User: The target is a bacterial cob(I)yrinic acid a,c-diamide adenosyltransferase.

Target sequence: MKHRGIILIFTGNGKGKTTAAVGCSARMLGWRKRVVYCTFFKNSLSGEIKILKKMDGCKLYMFCCKYPTFSGKNINRKEFEKFFNVEWNNFLKQFRKIKSCDLLVMDEILIAIRDNLIKESDLFSFIKQAQKQMPGMNIILTGRGRAKTIFEIADIITEMRCIKHPYPYIKASKGIEY

Starting minibinder: GMSEAEFRRRLAELRRRLKKGDREAADEAAELYQRAADNGLLESSAATIQAMKKNPKLAELFLEKAEQILESQ

Predicted complex (target, then binder):
């Protein structure tokens, strides 16, 4: 009998969301399961990107590769929305080609909903299609943001709360923050 | 074929031209992006190439993405 995979959300304002998703991915790969890891808005400076692309059984896809501040940039909101929409459609096309996946990670995708780059209904429709395409596949979504419908269908939600942080007097460092 | 270092150099040059408003750089950027994809350095689509040719701001964004992907190699 086929069983629906688990939908897991890592959210909150604290550190640990991506690290937890990477840890789950490593656990899957340790059991020789297949992982598709999709990062939205992350750049190449993140240390996990360097490892994920080299792991057997893991396919890494990078989309957008940055999250801009619109202050002081020559890129406006509408242009970035168009960029994100092209990338979202590229993600959908890439996913449709995937024949075997035990864990799909969509790292930072909840920020896209928070900031209205895609509608919650678009992500919901994708999740339902993905579960139909591969019924046993588990899904991890990460990011800051709230998505009522997505949260309602999730089986596990973990909120990372920031209790203490040294910003601005300790600079970001390799390995901990990227 | 073109070396990765040459791709990086051309990407950086085209990004500078696009930031300065050089509209002809958009077609060149799309061609370079497709060549990188043909060489297996990144993924491409017709939608990506079309968007780059039609909008220099999008071309610059996709070249920045390409630089990030190549740096992760």
């Amino acid at each position: 009998m086929k069983h629906r995979g688990i939908i897991l959300i890592f959210t909150g304002n604290g550190k640990g969301k991506t690290t937890a998703a990477v840890g789950c991915s490593a656990r899957m790969l340790g059991w020789r399961k297949r992982v598709v890891y999709c990062t939205f808005f992350k750049n190449s400076l993140s240390g996990e990107i360097k490892i994920l692309k080299k792991m057997d059984g893991c396919k890494l896809y990078m989309f957008c590769c940055k999250y801009p501040t619109f202050s002081g940039k020559n890129i406006n909101r509408k242009e970035f929305e168009k960029f994100f929409n092209v990338e979202w459609n590229n993600f959908l096309k890439q996913f449709r080609k995937i024949k075997s996946c035990d864990l799909l990670v969509m790292d930072e995708i909840l920020i896209a909903i928070r900031d209205n780059l895609i509608k919650e209904s678009d992500l919901f429709s994708f999740i339902k299609q993905a579960q139909k395409q591969m019924p046993g596949m588990n899904i991890i979504l990460t990011g800051r943001g709230r998505a009522k419908t997505i949260f309602e269908i999730a089986d596990i939600i973990t909120e990372m709360r920031c209790i203490k942080h040294p910003y601005p007097y300790i600079k970001a460092s390799k390995g901990i923050e990227y | 074929g073109m070396s990765e270092a040459e791709f990086r150099r051309r990407l950086a040059e085209l990004r500078r031209r696009l930031k300065k408003g050089d509209r002809e750089a958009a077609d060149e950027a799309a061609e370079l992006y497709q060549r990188a994809a043909d060489n297996g350095l990144l993924e491409s689509s017709a939608a990506t190439i079309q968007a780059m040719k039609k909008n220099p701001k999008l071309a610059e964004l996709f070249l920045e993405k390409a630089e990030q992907i190549l740096e992760s190699q």

Reply: Every structure and outcome here reflects a model's prediction of the interface, with nothing measured in a lab.

User: What happens with F62L and Q68S in the binder's fourth helix?

Reply: This candidate is expected to be a much weaker binder than the start, which remains the running best. F62 originally rests against the target's F83, V86 and E87, while Q68 hydrogen-bonds to the target's S44. Losing the ring and shortening the polar side chain may undermine both patches, and the model cannot place the candidate reliably.

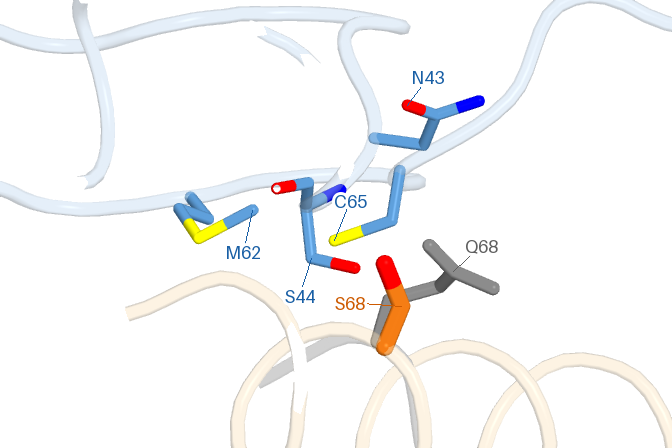
Q68S overlaid on the earlier pose near target N43, S44 and C65, with the old side chain gray, the new one orange and the target blue. Dashes in these pictures mark polar contacts in a single prediction; the description keeps to bonds found in a majority of the models.

User: What about T48I with K65A?

Reply: A much weaker binder is expected, with no dependable pose. T48, in the third helix, hydrogen-bonds to the target's N90, and K65, in the fourth, forms a salt bridge with the target's E87. Isoleucine has no hydroxyl and alanine no charge, so either replacement could be responsible.

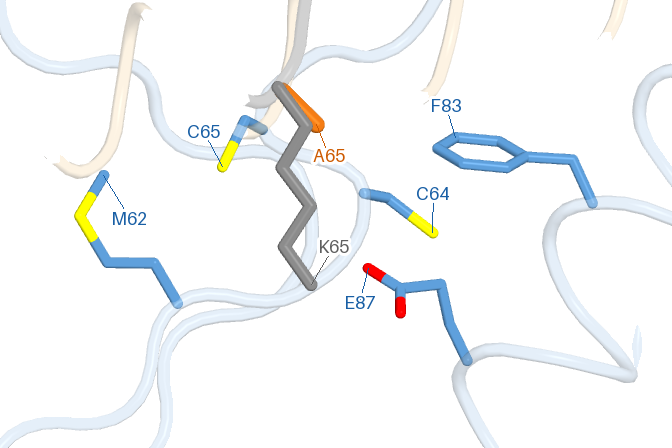
K65A overlaid on the earlier pose near target C65, F83 and E87.

User: And L58F with L61M, both in the fourth helix?

Reply: The pair is expected to make a much weaker binder. L58 lies against the target's K82 and F83, and L61 against its I75 and F83. The replacements keep those neighbors and add the target's E79 and F80, respectively, while binder Q68 slips off target C65. These contacts do not readily explain so large a drop.

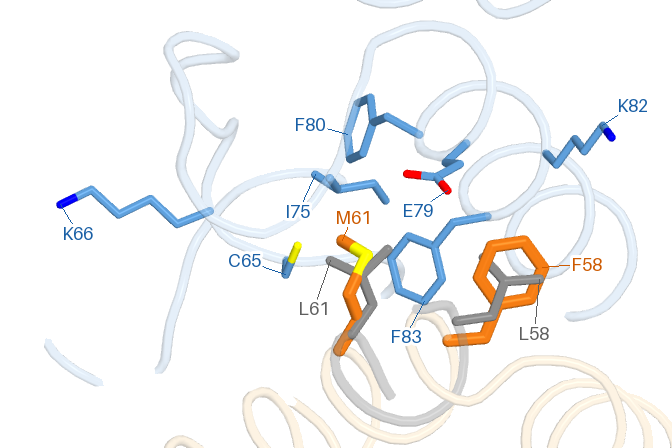
L61M and L58F near target I75, E79, F80, K82 and F83.

User: How do L61F and E71D fare?

Reply: They give what is expected to be a much weaker binder, and its placement is uncertain. A rigid ring may fit poorly where L61 meets the target's I75 and F83. Near the binder's end, aspartate may also be too short to keep E71's hydrogen bond to the target's S44.

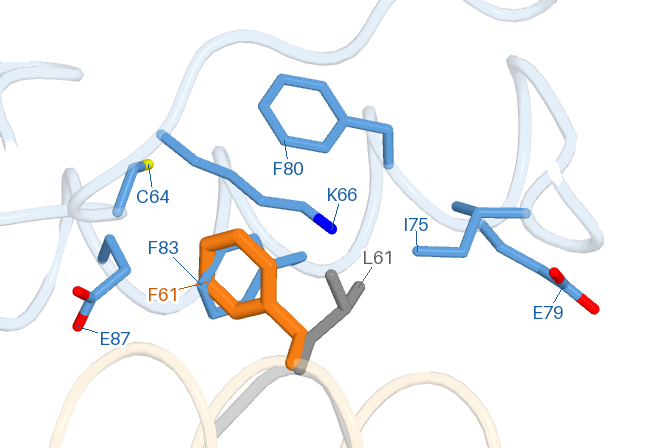
L61F overlaid on the earlier pose near target I75, F80 and F83.

User: What comes of K57R and I69L?

Reply: This one is expected to be a weaker binder. Early in the fourth helix, R57 still touches the target's E79 but loses lysine's hydrogen bond to the backbone of target N74. Farther along, L69 sits more firmly on the target's M62 than isoleucine does. The lost bond may outweigh that gain and new hydrogen bonds elsewhere.

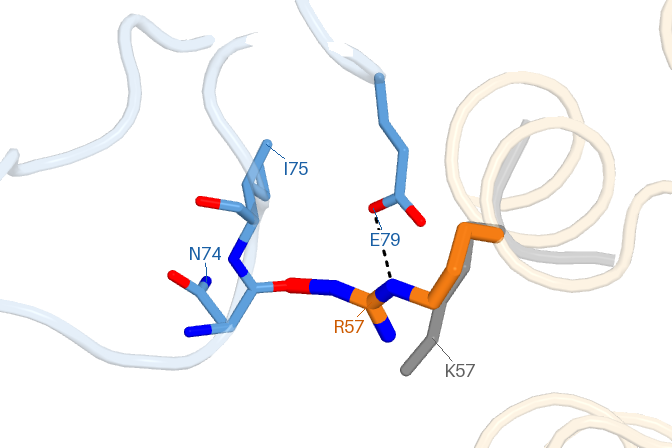
K57R near target N74, I75 and E79.

User: Suppose L61F comes with S72D.

Reply: The expectation is a much weaker binder, without a trustworthy pose. Binder S72 hydrogen-bonds to the target's K53 through its backbone, which aspartate could in principle also do. The recurring L61F is therefore a suspect, though it is not tested alone.

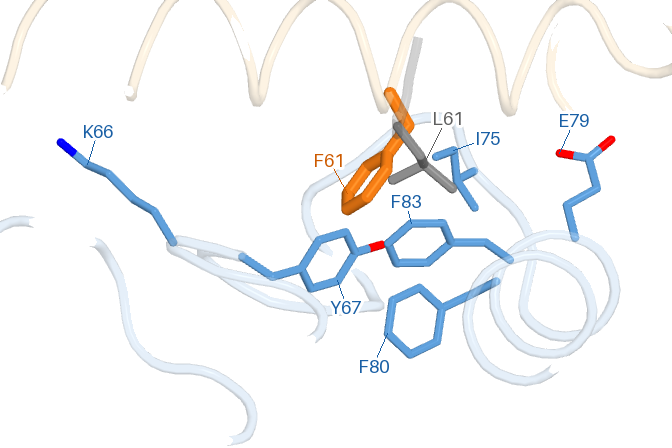
L61F near target I75, E79, F80 and F83.

User: What do F62M and K65M do?

Reply: The candidate is expected to be a much weaker binder, and the model finds no convincing arrangement. Methionine is hydrophobic, but it offers neither F62's flat ring against the target's F83 and V86 nor K65's charge opposite the target's E87.

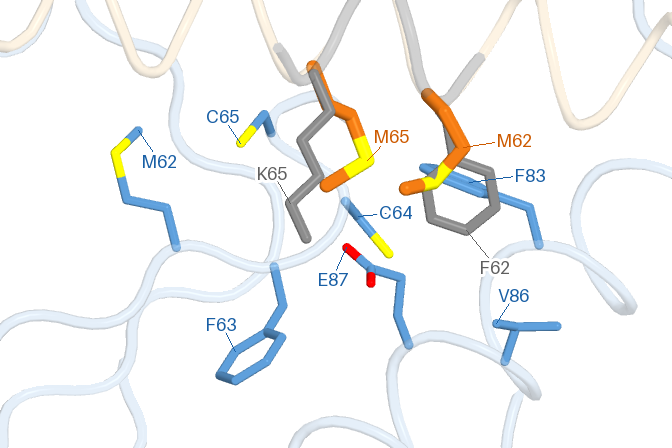
K65M and F62M overlaid on the earlier pose near target F83, V86 and E87.

User: And L61M with F62Y?

Reply: Predicted binding is about the same, so the start stays the running best. M61 trades the target's I75 for its E79 and F80, keeping F83. Y62 loses the target's V86, but stays on F83 and adds a hydrogen bond to target E87. Keeping a ring may be what makes this tolerable. The result also casts suspicion on L58F in the earlier pairing with L61M.

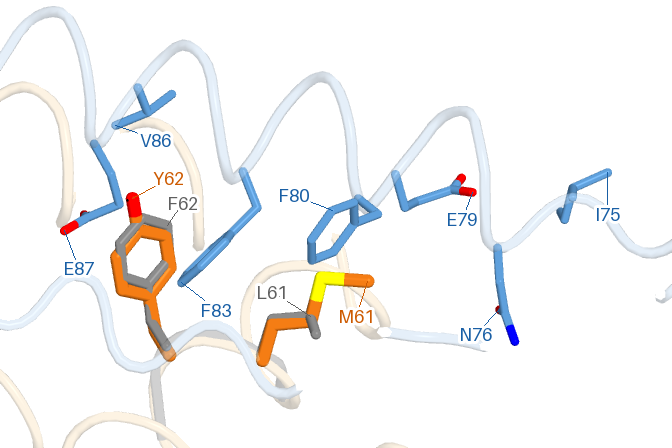
L61M and F62Y near target F80, F83, V86 and E87.

User: How about F62I with Q68S?

Reply: Expect a much weaker binder, with no reliable placement. Branched isoleucine may cover the target's F83 and V86 poorly, and serine may fall short of Q68's partner, target S44. Because Q68S also accompanies F62L, neither candidate separates the two positions.

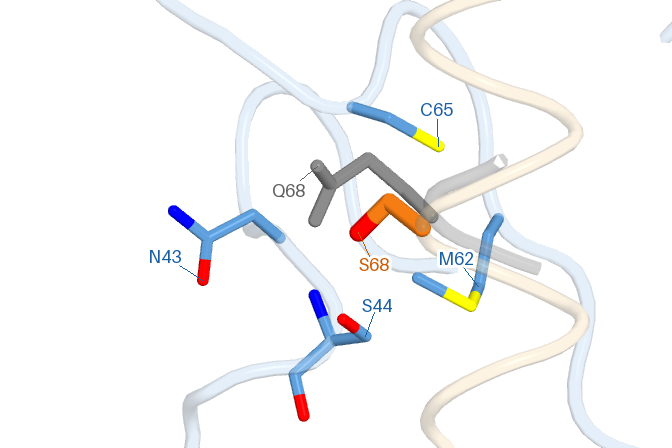
Q68S overlaid on the earlier pose near target N43, S44 and C65.

User: What happens with Q68R and S72Y?

Reply: This is expected to be a stronger binder, and it becomes the running best. R68 gives up glutamine's hydrogen bonds to the target's S44, retaining contact with target C65. Y72 keeps serine's backbone bond to target K53, spreads across the target's L45, I49, K50, K53 and M62, and hydrogen-bonds to the backbone of its S44 and S46. Filling this largely hydrophobic patch plausibly drives the gain, although the replacements come together.

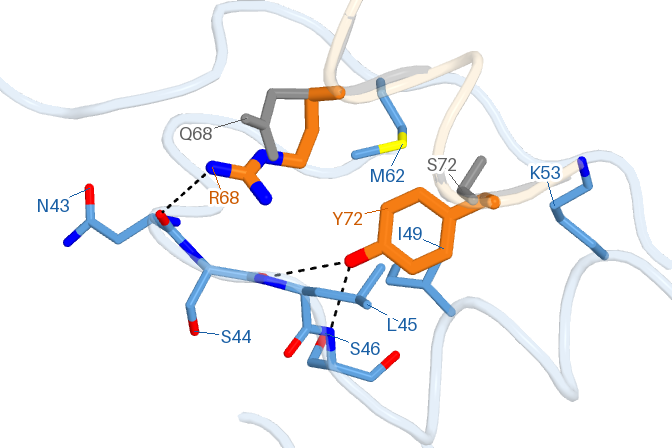
S72Y and Q68R near target S44, L45, S46, I49, K53 and M62.

User: From there, what about E43L and R68Y?

Reply: A stronger binder is expected, and both replacements carry forward into the running best. In a binder loop, E43 only grazes the target's Q94, whereas leucine nestles against its Y61, F63 and Q94. Y68 expands from target C65 to the target's K42, S44, L45 and M62, with a hydrogen bond to the S44 backbone. Both replacements swap a charge for nonpolar surface beside hydrophobic residues, so either may help.

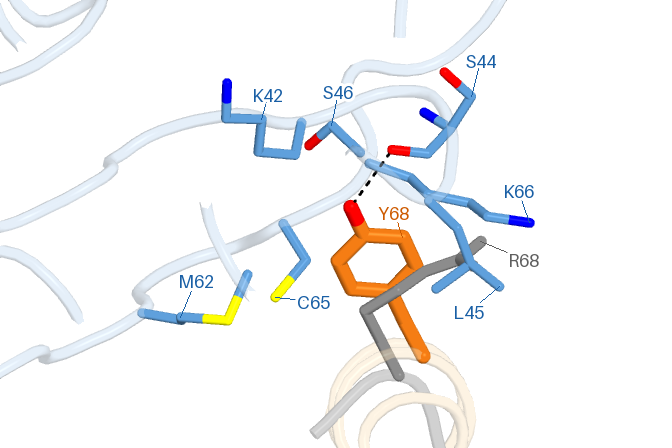
R68Y near target K42, S44, L45, M62 and C65.

User: How does F62R with Y72T turn out?

Reply: It is expected to be a much weaker binder than the running best, and its pose is unresolved. Arginine brings a charge to the hydrophobic site at the target's F83 and V86. Threonine is probably too small to replace Y72 across the target's L45, I49 and M62.

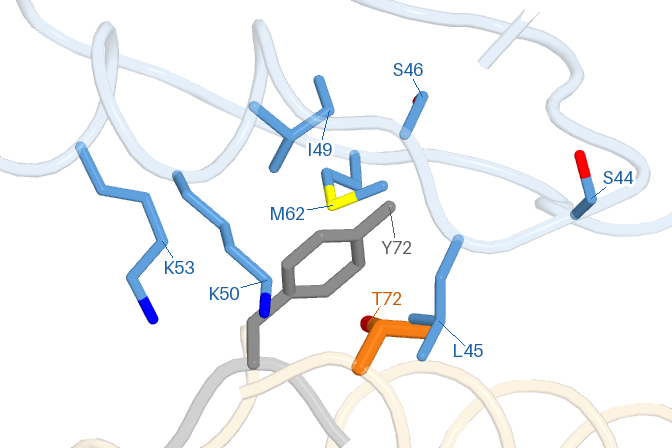
Y72T overlaid on the earlier pose near target L45, I49, K53 and M62.

User: And N55G with L58A?

Reply: These are expected to yield a much weaker binder that the model cannot position with confidence. Glycine removes N55's hydrogen bond to the target's E79 and may loosen the loop before the fourth helix. Alanine leaves little of the side chain that L58 lays on the target's K82 and F83.

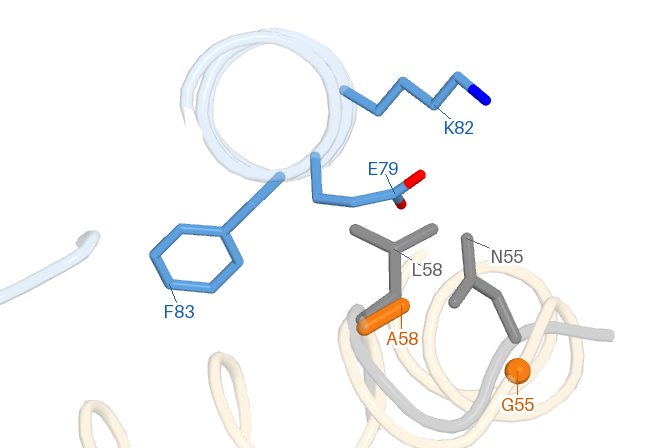
L58A and N55G overlaid on the earlier pose near target E79, K82 and F83.

User: What about L58R and Y72S?

Reply: The prediction is a much weaker binder, with no settled pose. Arginine puts a positive charge beside the target's K82, where leucine offers nonpolar contact. Serine removes the ring covering the target's L45, I49 and M62. Either could be costly.

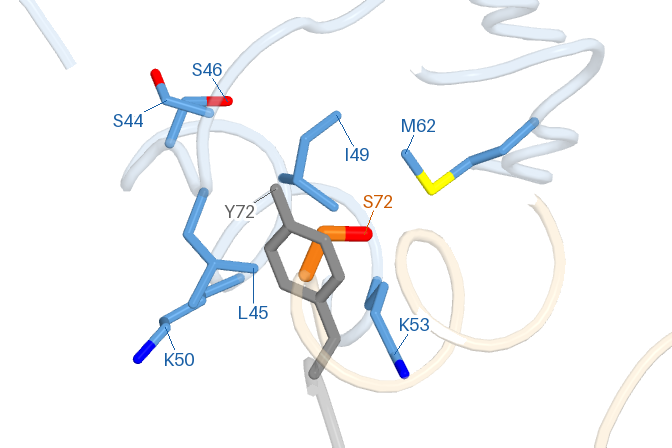
Y72S overlaid on the earlier pose near target L45, I49, K53 and M62.

User: What do E4A and L11F do in the first helix?

Reply: The result is expected to be a stronger binder and takes over as the running best. Neither position makes steady contact with the target, before or after. Elsewhere, binder L61 gains contact with target I75, and binder N55 loses its bond to target E79. An effect on the binder's own fold is possible, but the contacts do not explain the gain.

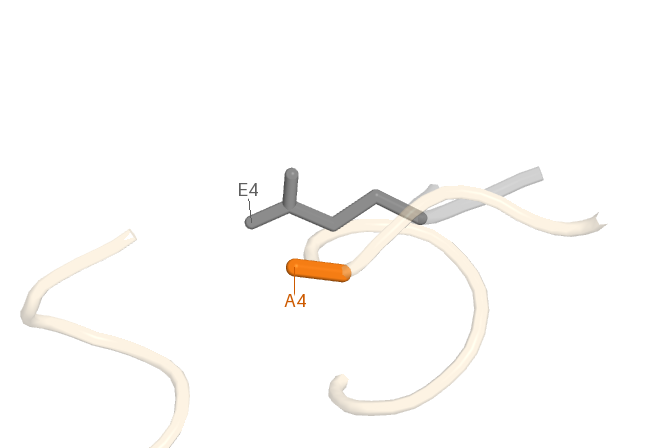
E4A, with no target residue close enough to be drawn.

User: How about K57R with Y68K?

Reply: That candidate is expected to be a weaker binder. R57 forms a salt bridge with the target's E79 but leaves its N74 and I75. K68 keeps target C65 and bonds to the backbone of target N43, yet loses tyrosine's contacts with the target's K42, S44, L45 and M62. The new polar bonds apparently fail to make up for the lost packing.

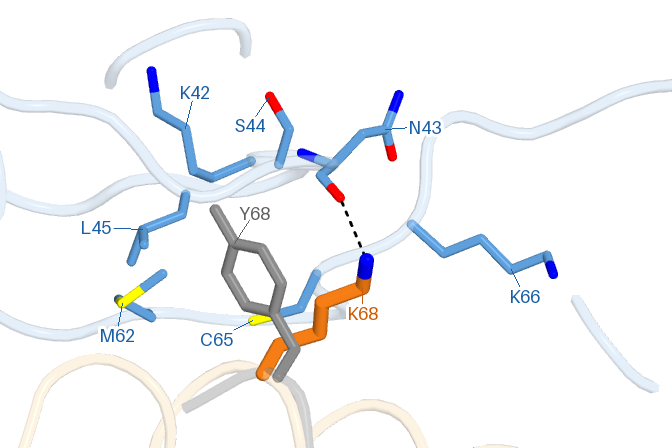
Y68K near target K42, N43, S44, L45, M62 and C65.

User: And L61P with Y72S?

Reply: A much weaker binder is expected. P61 still touches the target's I75 and F83 but loses its F80, and proline tends to distort a helix. S72 retains only the backbone bond to target K53, giving up all of tyrosine's packing. Both changes could contribute.

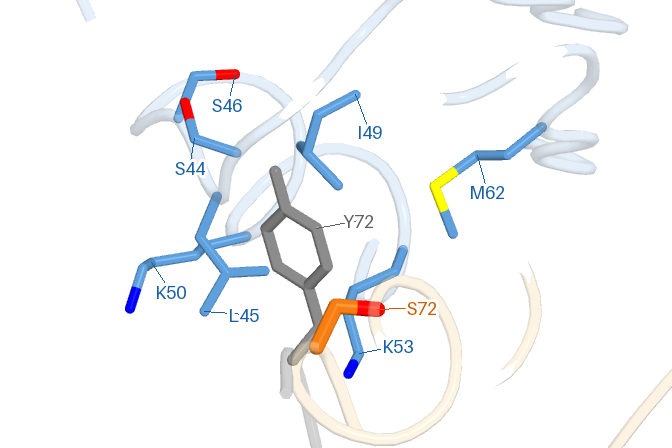
Y72S near target L45, S46, I49, K53 and M62.

User: What happens with L58F and L61F?

Reply: Together they are expected to make a much weaker binder, with no credible pose. In the running best, L58 meets the target's E79 and K82, and L61 its I75, F80 and F83. Rings may be too bulky here, consistent with the earlier candidates carrying either replacement.

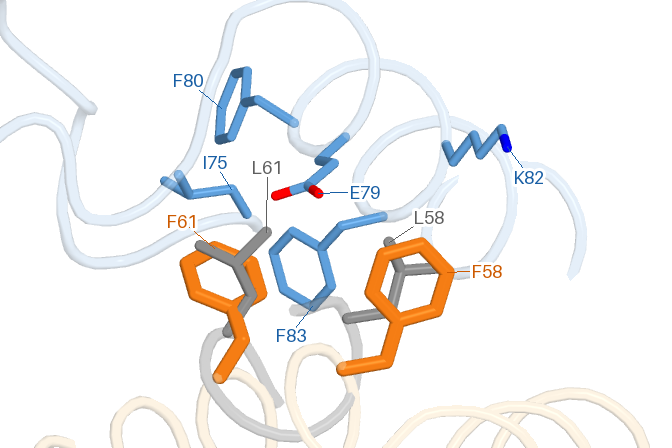
L61F and L58F near target I75, E79, F80, K82 and F83.

User: Which design is best overall?

Reply: The one carrying E4A, L11F, E43L, Q68Y and S72Y is expected to be a much stronger binder than the start, and its interface is modelled with confidence.

Final sequence: GMSAAEFRRRFAELRRRLKKGDREAADEAAELYQRAADNGLLLSSAATIQAMKKNPKLAELFLEKAEYILEYQ

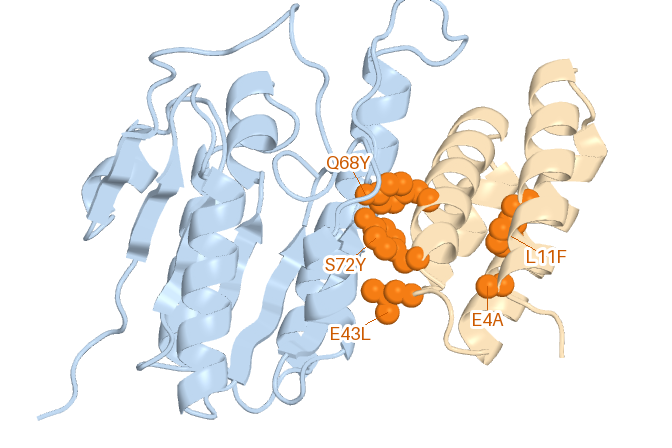
The final complex, with the target pale blue, the binder pale orange and side chains that differ from the start as orange spheres.

User: What does this target want from a binder?

Reply: The predictions favor a fourth helix that covers two hydrophobic patches, though paired replacements leave individual contributions uncertain. Along the target's I75 and E79 to E87, they favor leucines at binder positions 58 and 61 and an aromatic ring at 62. Methionine at 61 with tyrosine at 62 is tolerated. Around the target's L45, I49 and M62, they favor tyrosines at binder positions 68 and 72, which combine broad packing with hydrogen bonds to the target's backbone.

The favored design also sets L43 against the target's F63 and Q94, hydrogen-bonds S45 and T48 to target N90, lays K57 along target N74, I75 and E79, and pairs K65 with target E87.

On the binder, the predictions argue against phenylalanine at 58 or 61, alanine or arginine at 58, proline at 61, and nonaromatic residues at 62. They also disfavor arginine at 57, losing the charge at 65, and giving up the rings at 68 and 72.